Mutations in a nanobody designed against a Syntrophaceae DUF3850 domain-containing protein

Target sequence: MRHELKTDGDVFQAVLDGRKTYELRFDDRDYKIDDELLLREVKYTGEEMRNGKPLVYTGSAILVRVTHILRGPAYGLMEGWVIMSIIRAVKDSQE

Starting nanobody (numbered sequentially, like the target, without an antibody scheme): EVQLVESGGGLVQPGGSLRLSCAASDYPISLYLMGWYRQAPGKGREFVAAISRRGRTLYADSVKGRFTISRDNSKNTVYLQMNSLRAEDTAVYYCAANSTSDFLMEYWGQGTQVTVSS

Backbone model:
């Protein structure tokens, strides 16, 4: 299954650079290993959008695949939250 | 896109209760993470509560045990039951909707005023 997620620019760049290899999210989607995440870069932060800035997608996106899931409660991670290990997906992996 | 209209705000005494409603149109709320935020005068909007598409809830620490978020997808409506209200709960309350599993809310209602005063 493929899930779309919004990602701010600093976090997006870290994923693009291979520096950030995880996603910490509230699990409203019942994420599973081998699911794909389409990370879409947005211009403004959550605080900025909460205070009136519009949703603006930059047009950049990264496709990643979930390889492991840690589900809260565990290790200080709250119930309902997940940490997902991710790797860059090949865009044409189904050719 | 979803259109959101809040109702149920008003003036209430400390210790009282209110139930806010957020009616959605144009798209089913079953597609959205739904949330309530509030804004006191001179402050930014702050998170109050959220409910996932599957019914998982999250609350700000300041409201845990006093507020309950719920959703009724058949009525396309989200509720916030507010009990044991305090003066510090005075704010404009906003309903919000988001199609992704982050808190970068995509749609907002116009707000409903809640005033807690003796």
């Amino acid at each position: 299954m493929r899930h779309e997620l919004k990602t701010d620019g600093d976090v997006f760049q870290a994923v693009l650079d291979g520096r950030k290899t995880y996603e910490l999210r509230f699990d409203d989607r019942d994420y599973k290993i081998d699911d794909e995440l389409l990370l879409r870069e947005v211009k403004y932060t959550g605080e900025e959008m909460r205070n009136g800035k519009p949703l603006v997608y930059t047009g950049s996106a990264i496709l990643v695949r979930v390889t492991h899931i840690l589900r809260g409660p565990a290790y200080g991670l709250m119930e309902g939250w997940v940490i997902m290990s991710i790797i860059r997906a090949v865009k044409d992996s189904q050719e | 896109e979803v259109q959101l209209v809040e109702s149920g705000g008003g003036l209430v005494q400390p210790g009282g209760s209110l139930r806010l409603s957020c009616a959605a149109s144009d798209y089913p709320i079953s597609l959205y993470l739904m949330g309530w935020y509030r804004q006191a005068p001179g402050k930014g909007r702050e998170f109050v509560a959220a409910i996932s598409r599957r019914g998982r809830t999250l609350y700000a620490d300041s409201v845990k045990g006093r507020f309950t978020i719920s959703r009724d997808n058949s009525k396309n409506t989200v509720y916030l039951q507010m009990n044991s209200l305090r003066a510090e709960d005075t704010a404009v309350y906003y309903c919000a909707a988001n199609s992704t599993s982050d808190f970068l809310m995509e749609y907002w209602g116009q707000g409903t005023q809640v005033t807690v005063s003796s």

All structures and binding outcomes below were computed by prediction, and none was measured.

The first mutant carried R53P in CDR2, where the arginine lay against the like-charged target residue R29. The predicted consequence for complex formation was a loss relative to the starting design, which remained the running best. No reliable pose emerged. Proline removed a possible repulsion, but may also have constrained the loop unfavorably in this background.

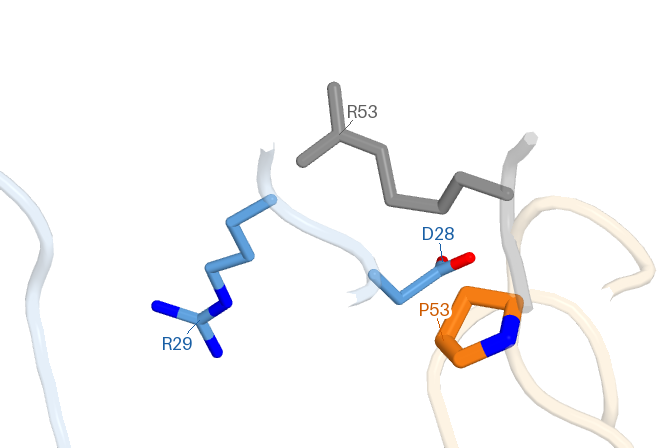
R53P near target D28 and R29, with the old side chain gray, the new one orange and target residues blue, as in all close-ups. Dashes in these pictures mark polar contacts in a single prediction; some don't hold up in repeat predictions, and the text doesn't count them.

The next mutant combined R56K, L58H and L104M. In CDR2, R56 and L58 both rested on target F26, while L104 in CDR3 lay against target K6, G46 and M49. With these mutations, predicted affinity decreased. The complex was too uncertain to read, although a polar histidine might suit the aromatic surface less well than leucine.

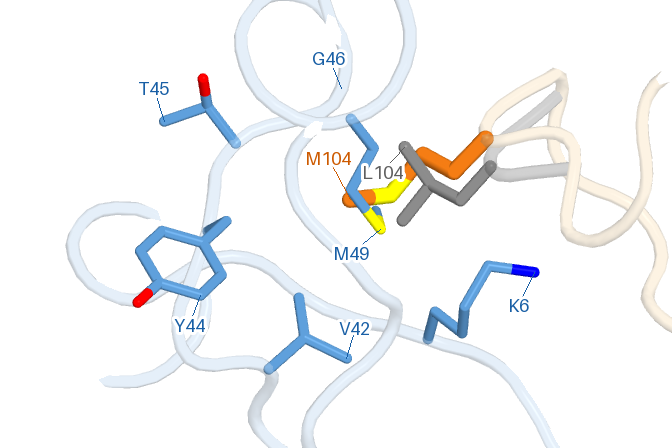
L104M near target K6, G46 and M49.

R54H, R56K, F103E and L104W altered residues that touched target D30, F26, the F26/W81 pair and M49, respectively. There was reason to expect weaker binding. The model found no convincing arrangement. Placing a carboxylate against aromatic rings was one plausible cost, and the bulk of tryptophan another.

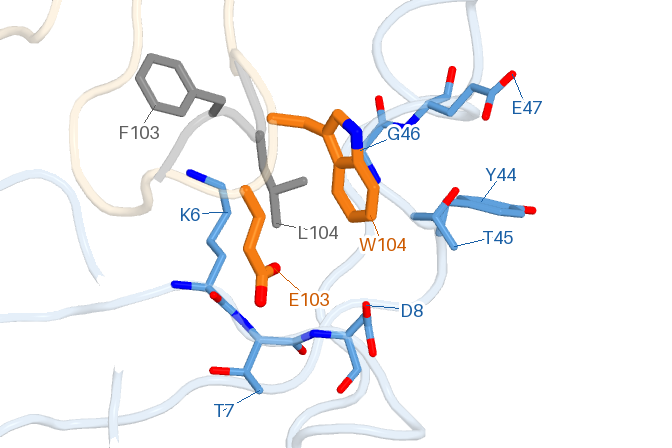
L104W and F103E, overlaid on the earlier pose, near target K6, Y44 and G46.

L33V, S52G, R56N and S99L came next. L33 in CDR1 and R56 contacted target F26, S52 lay against target D28, and the S99 backbone hydrogen-bonded to target R29. Predicted binding was reduced, and the nanobody's placement was uncertain. Shorter side chains may have left F26 and D28 less well covered.

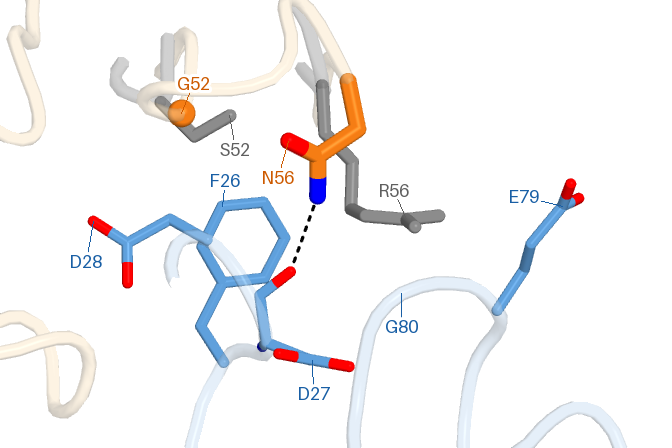
R56N and S52G near target F26, D27 and D28.

R54F, F103V and L104V replaced the arginine beside target D30 and the hydrophobic CDR3 pair covering target F26, W81 and M49. The computed effect on complex formation was a loss, with no dependable pose. The valines may have been too short, but their effect could not be separated from that of R54F.

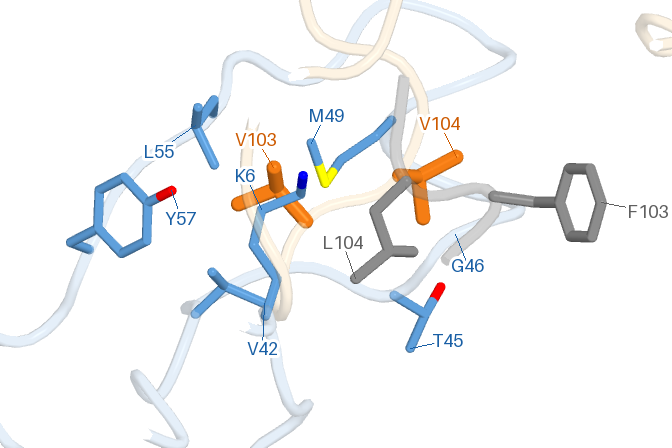
L104V and F103V, overlaid on the earlier pose, near target K6, G46 and M49.

E106D shortened a CDR3 glutamate that formed a salt bridge with target K6 and touched target L55. Affinity was predicted to fall. The charge was conserved, and the unresolved complex offered no explanation.

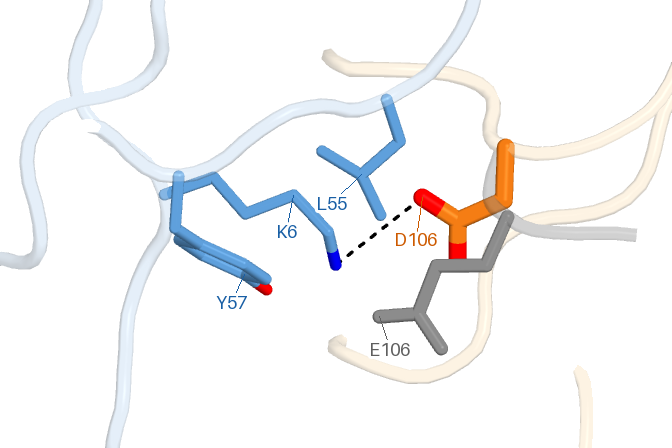
E106D near target K6, L55 and Y57.

R56N, T100L and D102N changed a contact with target F26 and two partners of target K6: T100 hydrogen-bonded to it and D102 formed a salt bridge. Binding was expected to be weaker, and no trustworthy pose was obtained. Losing both a hydroxyl and a negative charge beside the lysine could have contributed.

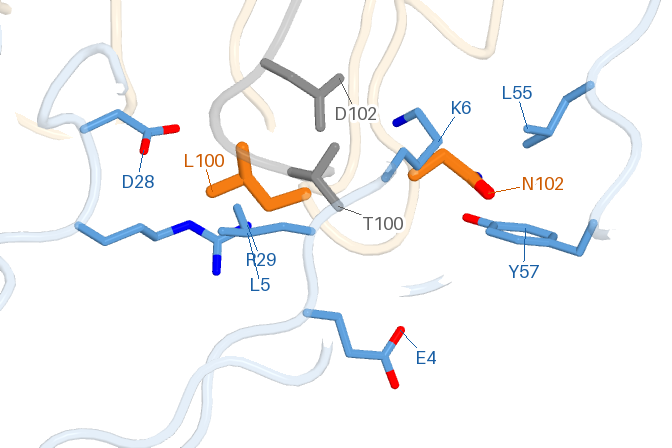
T100L and D102N, overlaid on the earlier pose, near target E4, K6 and R29.

L33R, S52N, R53G and D102N affected residues contacting target F26, D28, R29 and K6, respectively. Modelled binding was reduced, again without a well-defined complex, so the starting design was still the running best. Neutralizing D102 was a possible cause, though it was never tested alone.

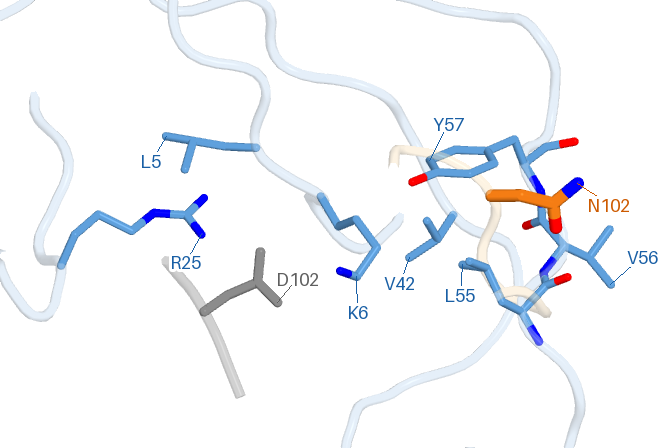
D102N, overlaid on the earlier pose, near target K6 and R25.

N98D placed an acid in CDR3 where asparagine had hydrogen-bonded to target K6. The predicted result for complex formation was a gain, and this mutant became the running best. D98 formed a salt bridge with K6, probably a firmer attachment from a side chain of nearly the same shape. Binder R53 also traded its packing against target R29 for a salt bridge with target D28, while binder L58 and T100 lost contact with target F26 and E4, respectively.

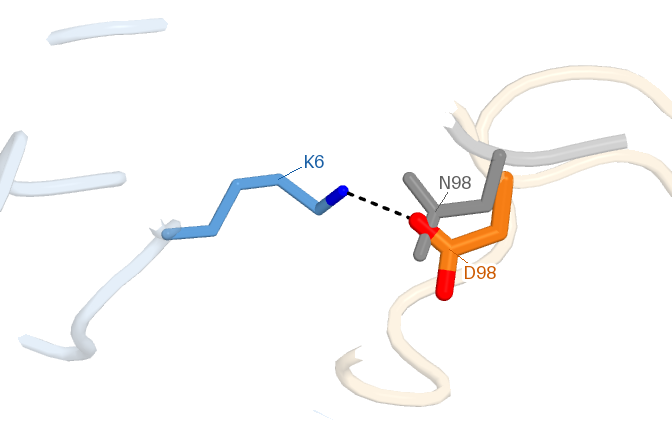
N98D beside target K6.

R54G, R56K, T100G and F103L were made on that background. R54 formed a salt bridge with target D30, R56 and F103 lay on target F26, and T100 hydrogen-bonded to target K6. Predicted affinity dropped sharply, and no credible pose remained. The glycines removed polar contacts and may have loosened both loops.

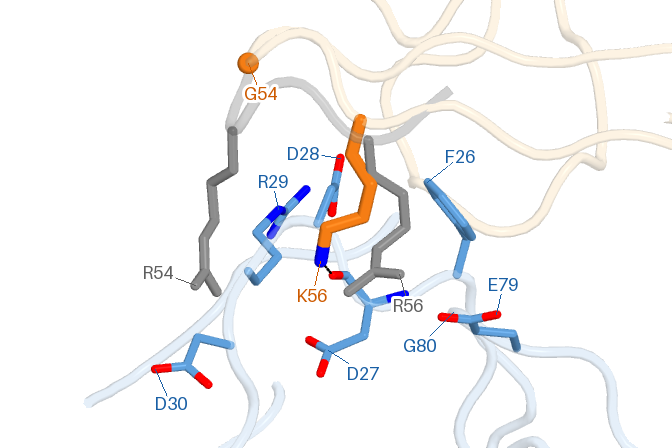
R56K and R54G near target F26, D28 and D30.

Another mutant combined I29V, R53P, S99R and S101V. Binder I29 in CDR1 had no stable contact, R53 formed a salt bridge with target D28, S99 grazed target R29, and S101 hydrogen-bonded to D28. There was reason to expect much stronger binding, and all four mutations entered the running best. R99 formed a salt bridge with target E4, despite the nearby positive charge of target R40. V29 made no stable contact, P53 brushed D28, and V101 lightly touched target F26, D28 and R29. Binder R54 gained backbone hydrogen bonds with D28, while binder L33 left F26. The new salt bridge may have helped, but the gain belonged to the set. Notably, R53P, unfavorable alone, was accommodated here.

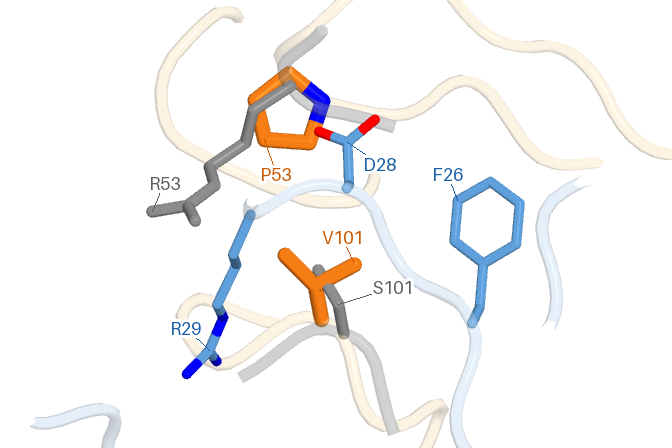
S101V and R53P near target F26, D28 and R29.

L31S, R56K and E106D followed. Binder L31 in CDR1 had no lasting contact, R56 rested on target F26, and E106 contacted target K6 and L55. Predicted binding improved, and all three were carried forward. K56 stayed on F26 and hydrogen-bonded to the backbone of target D27, D106 kept the K6 salt bridge and L55 contact, and S31 stayed clear of the target. Binder L58 lost contact with target W81. The added hydrogen bond may have contributed, although no mutation could be credited individually. The earlier loss with E106D suggested that background mattered.

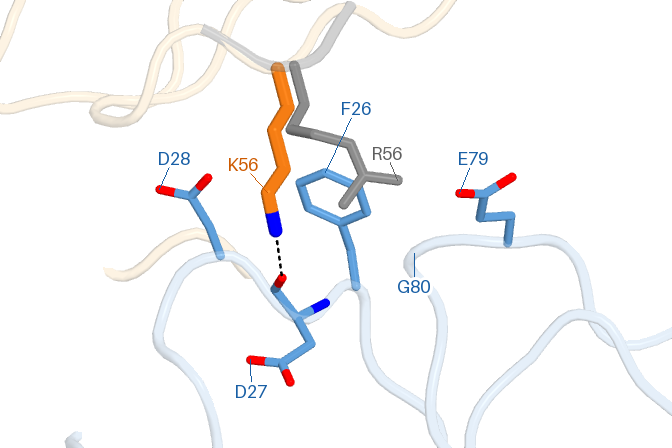
R56K near target F26, D27 and G80.

S52L replaced a CDR2 serine that sat against target D28 and hydrogen-bonded to it. The computed consequence for complex formation was a large loss. The nanobody adopted a different pose, in which L52 had no stable contact. Leucine could not supply the hydrogen bond and was probably too bulky for the site.

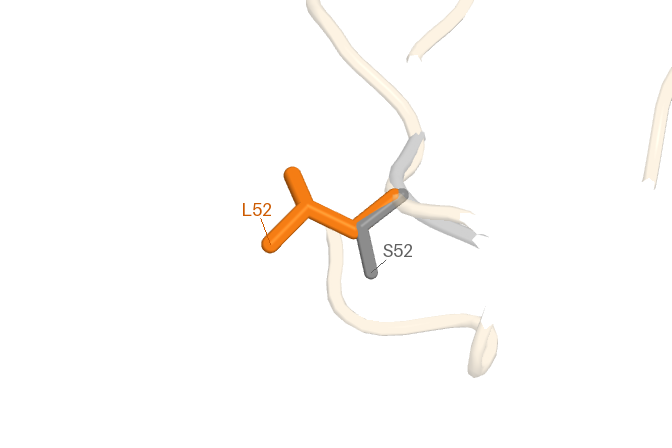
S52L, with the old binder overlaid on the new pose and no target residue near enough to draw.

S52K put a positive charge at the same position, in place of the hydroxyl bonded to target D28. Affinity was predicted to decrease greatly. The pose changed here too, and K52 found no lasting partner. Together with S52L, this suggested that a small side chain mattered more than an opposite charge.

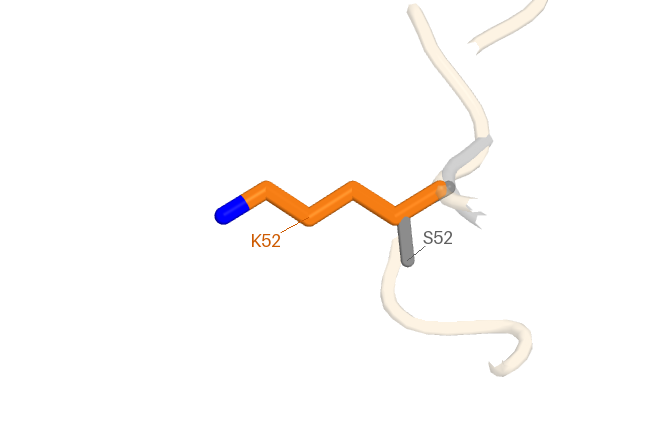
S52K, with the old binder overlaid on the new pose and no target residue within drawing range.

V101S restored the original serine where valine lightly touched target L5, F26, D28 and R29. Binding was expected to be weaker. S101 regained its hydrogen bond to D28, which apparently did not make up for valine's nonpolar bulk or its influence on loop shape. This reversion supported a contribution from S101V to the earlier gain.

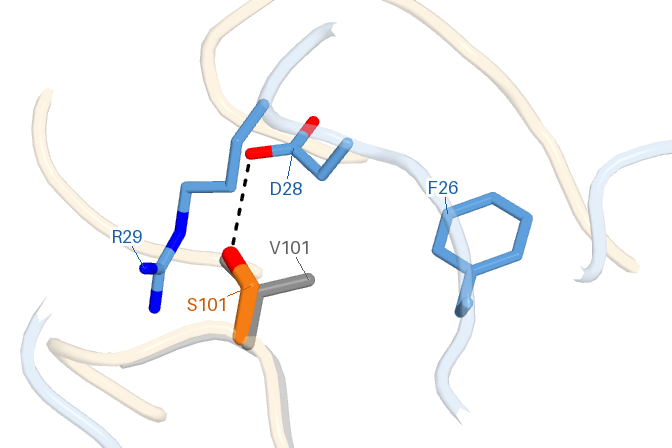
V101S near target F26, D28 and R29.

P53R, R99T, T100D and V101S were then combined. P53 and V101 grazed target D28, R99 formed the salt bridge with target E4, and T100 touched E4 and hydrogen-bonded to target K6. Modelled binding was greatly reduced. New salt bridges nevertheless joined R53 to D28 and D100 to target K6 and R29, and S101 hydrogen-bonded to D28. However, T99 did not engage E4, and binder R54, K56 and D102 lost hydrogen bonds to the target backbone at D28, D27 and K6, respectively. These losses, with that of valine, may have outweighed the new charge pairs.

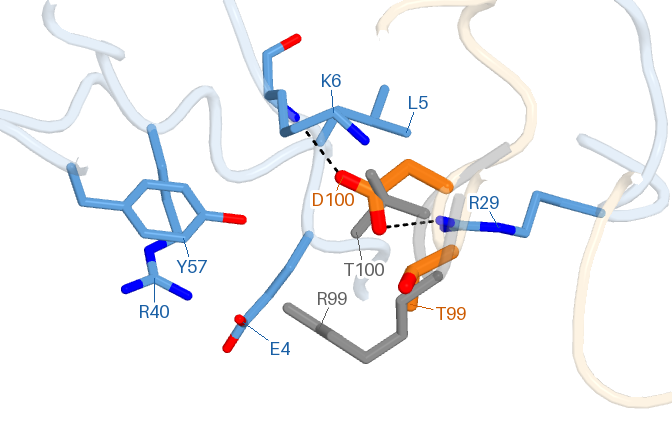
T100D and R99T near target E4, K6, R29 and R40.

T100H enlarged the threonine that touched target E4 and hydrogen-bonded to target K6 and, through its backbone, target R29. The predicted effect on complex formation was a loss. H100 kept the E4 and R29 contacts but not the bond to K6, and neighboring R99 lost its salt bridge with E4. The ring probably disturbed this compact polar network.

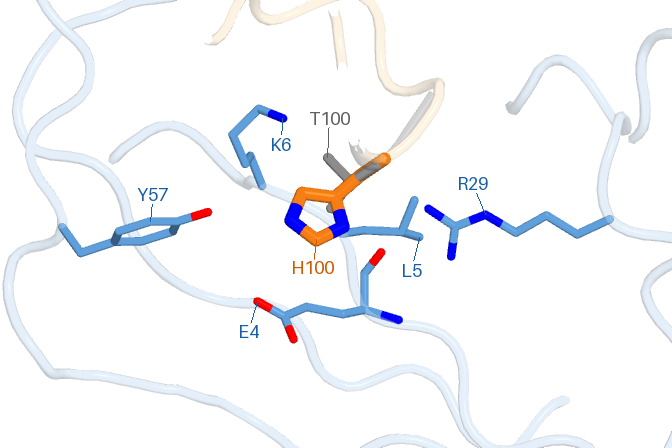
T100H near target E4, K6 and R29.

R54H replaced an arginine that lay against target D28 and R29 and made backbone hydrogen bonds with D28. Predicted affinity stayed about the same, and the running best was retained. H54 preserved those bonds and added another to D28, but left R29. The arginine's charge therefore seemed dispensable here.

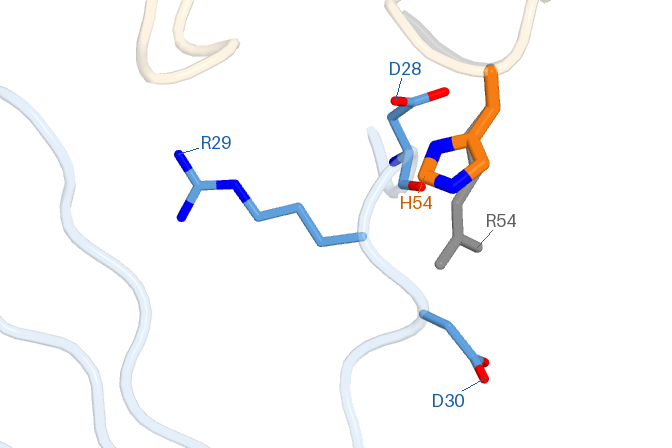
R54H near target D28, R29 and D30.

The best design overall carried I29V, L31S, R53P, R56K, N98D, S99R, S101V and E106D. It was predicted to bind far better than the starting nanobody, with a confidently modelled interface.

Final sequence: EVQLVESGGGLVQPGGSLRLSCAASDYPVSSYLMGWYRQAPGKGREFVAAISPRGKTLYADSVKGRFTISRDNSKNTVYLQMNSLRAEDTAVYYCAADRTVDFLMDYWGQGTQVTVSS

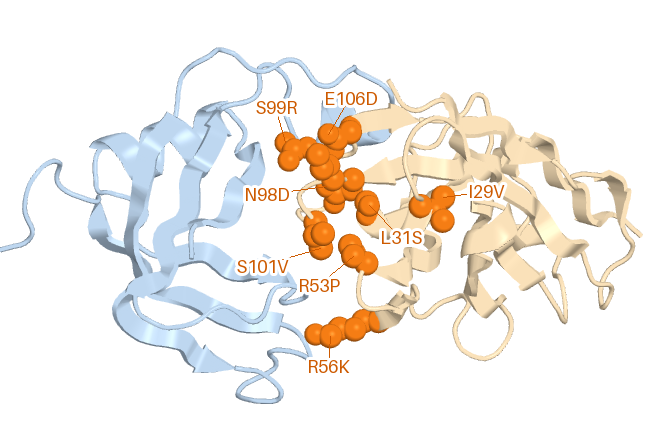
The final complex, with the target pale blue, the binder pale orange and side chains differing from the start as orange spheres.

The predictions favored a CDR3 that surrounded target K6 with acids at binder positions 98, 102 and 106 and a small hydroxyl side chain at 100. They favored valine over serine at 101, and the best design paired R99 with target E4. Hydrophobic contacts came from binder F103 on target F26 and W81, L58 on F26, and L104 on target G46 and M49, although these positions were varied only in combinations. Binder framework residues Y37, R45 and W108, never mutated, held target R50.

In CDR2, the predictions favored a small serine at 52 against target D28, accepted arginine or histidine at 54, and accommodated lysine at 56 beside target F26 and D27. They argued against large side chains at 52, histidine at 100, and adding salt bridges at the expense of existing contacts. R53P and E106D appeared to suit the binder only alongside other mutations.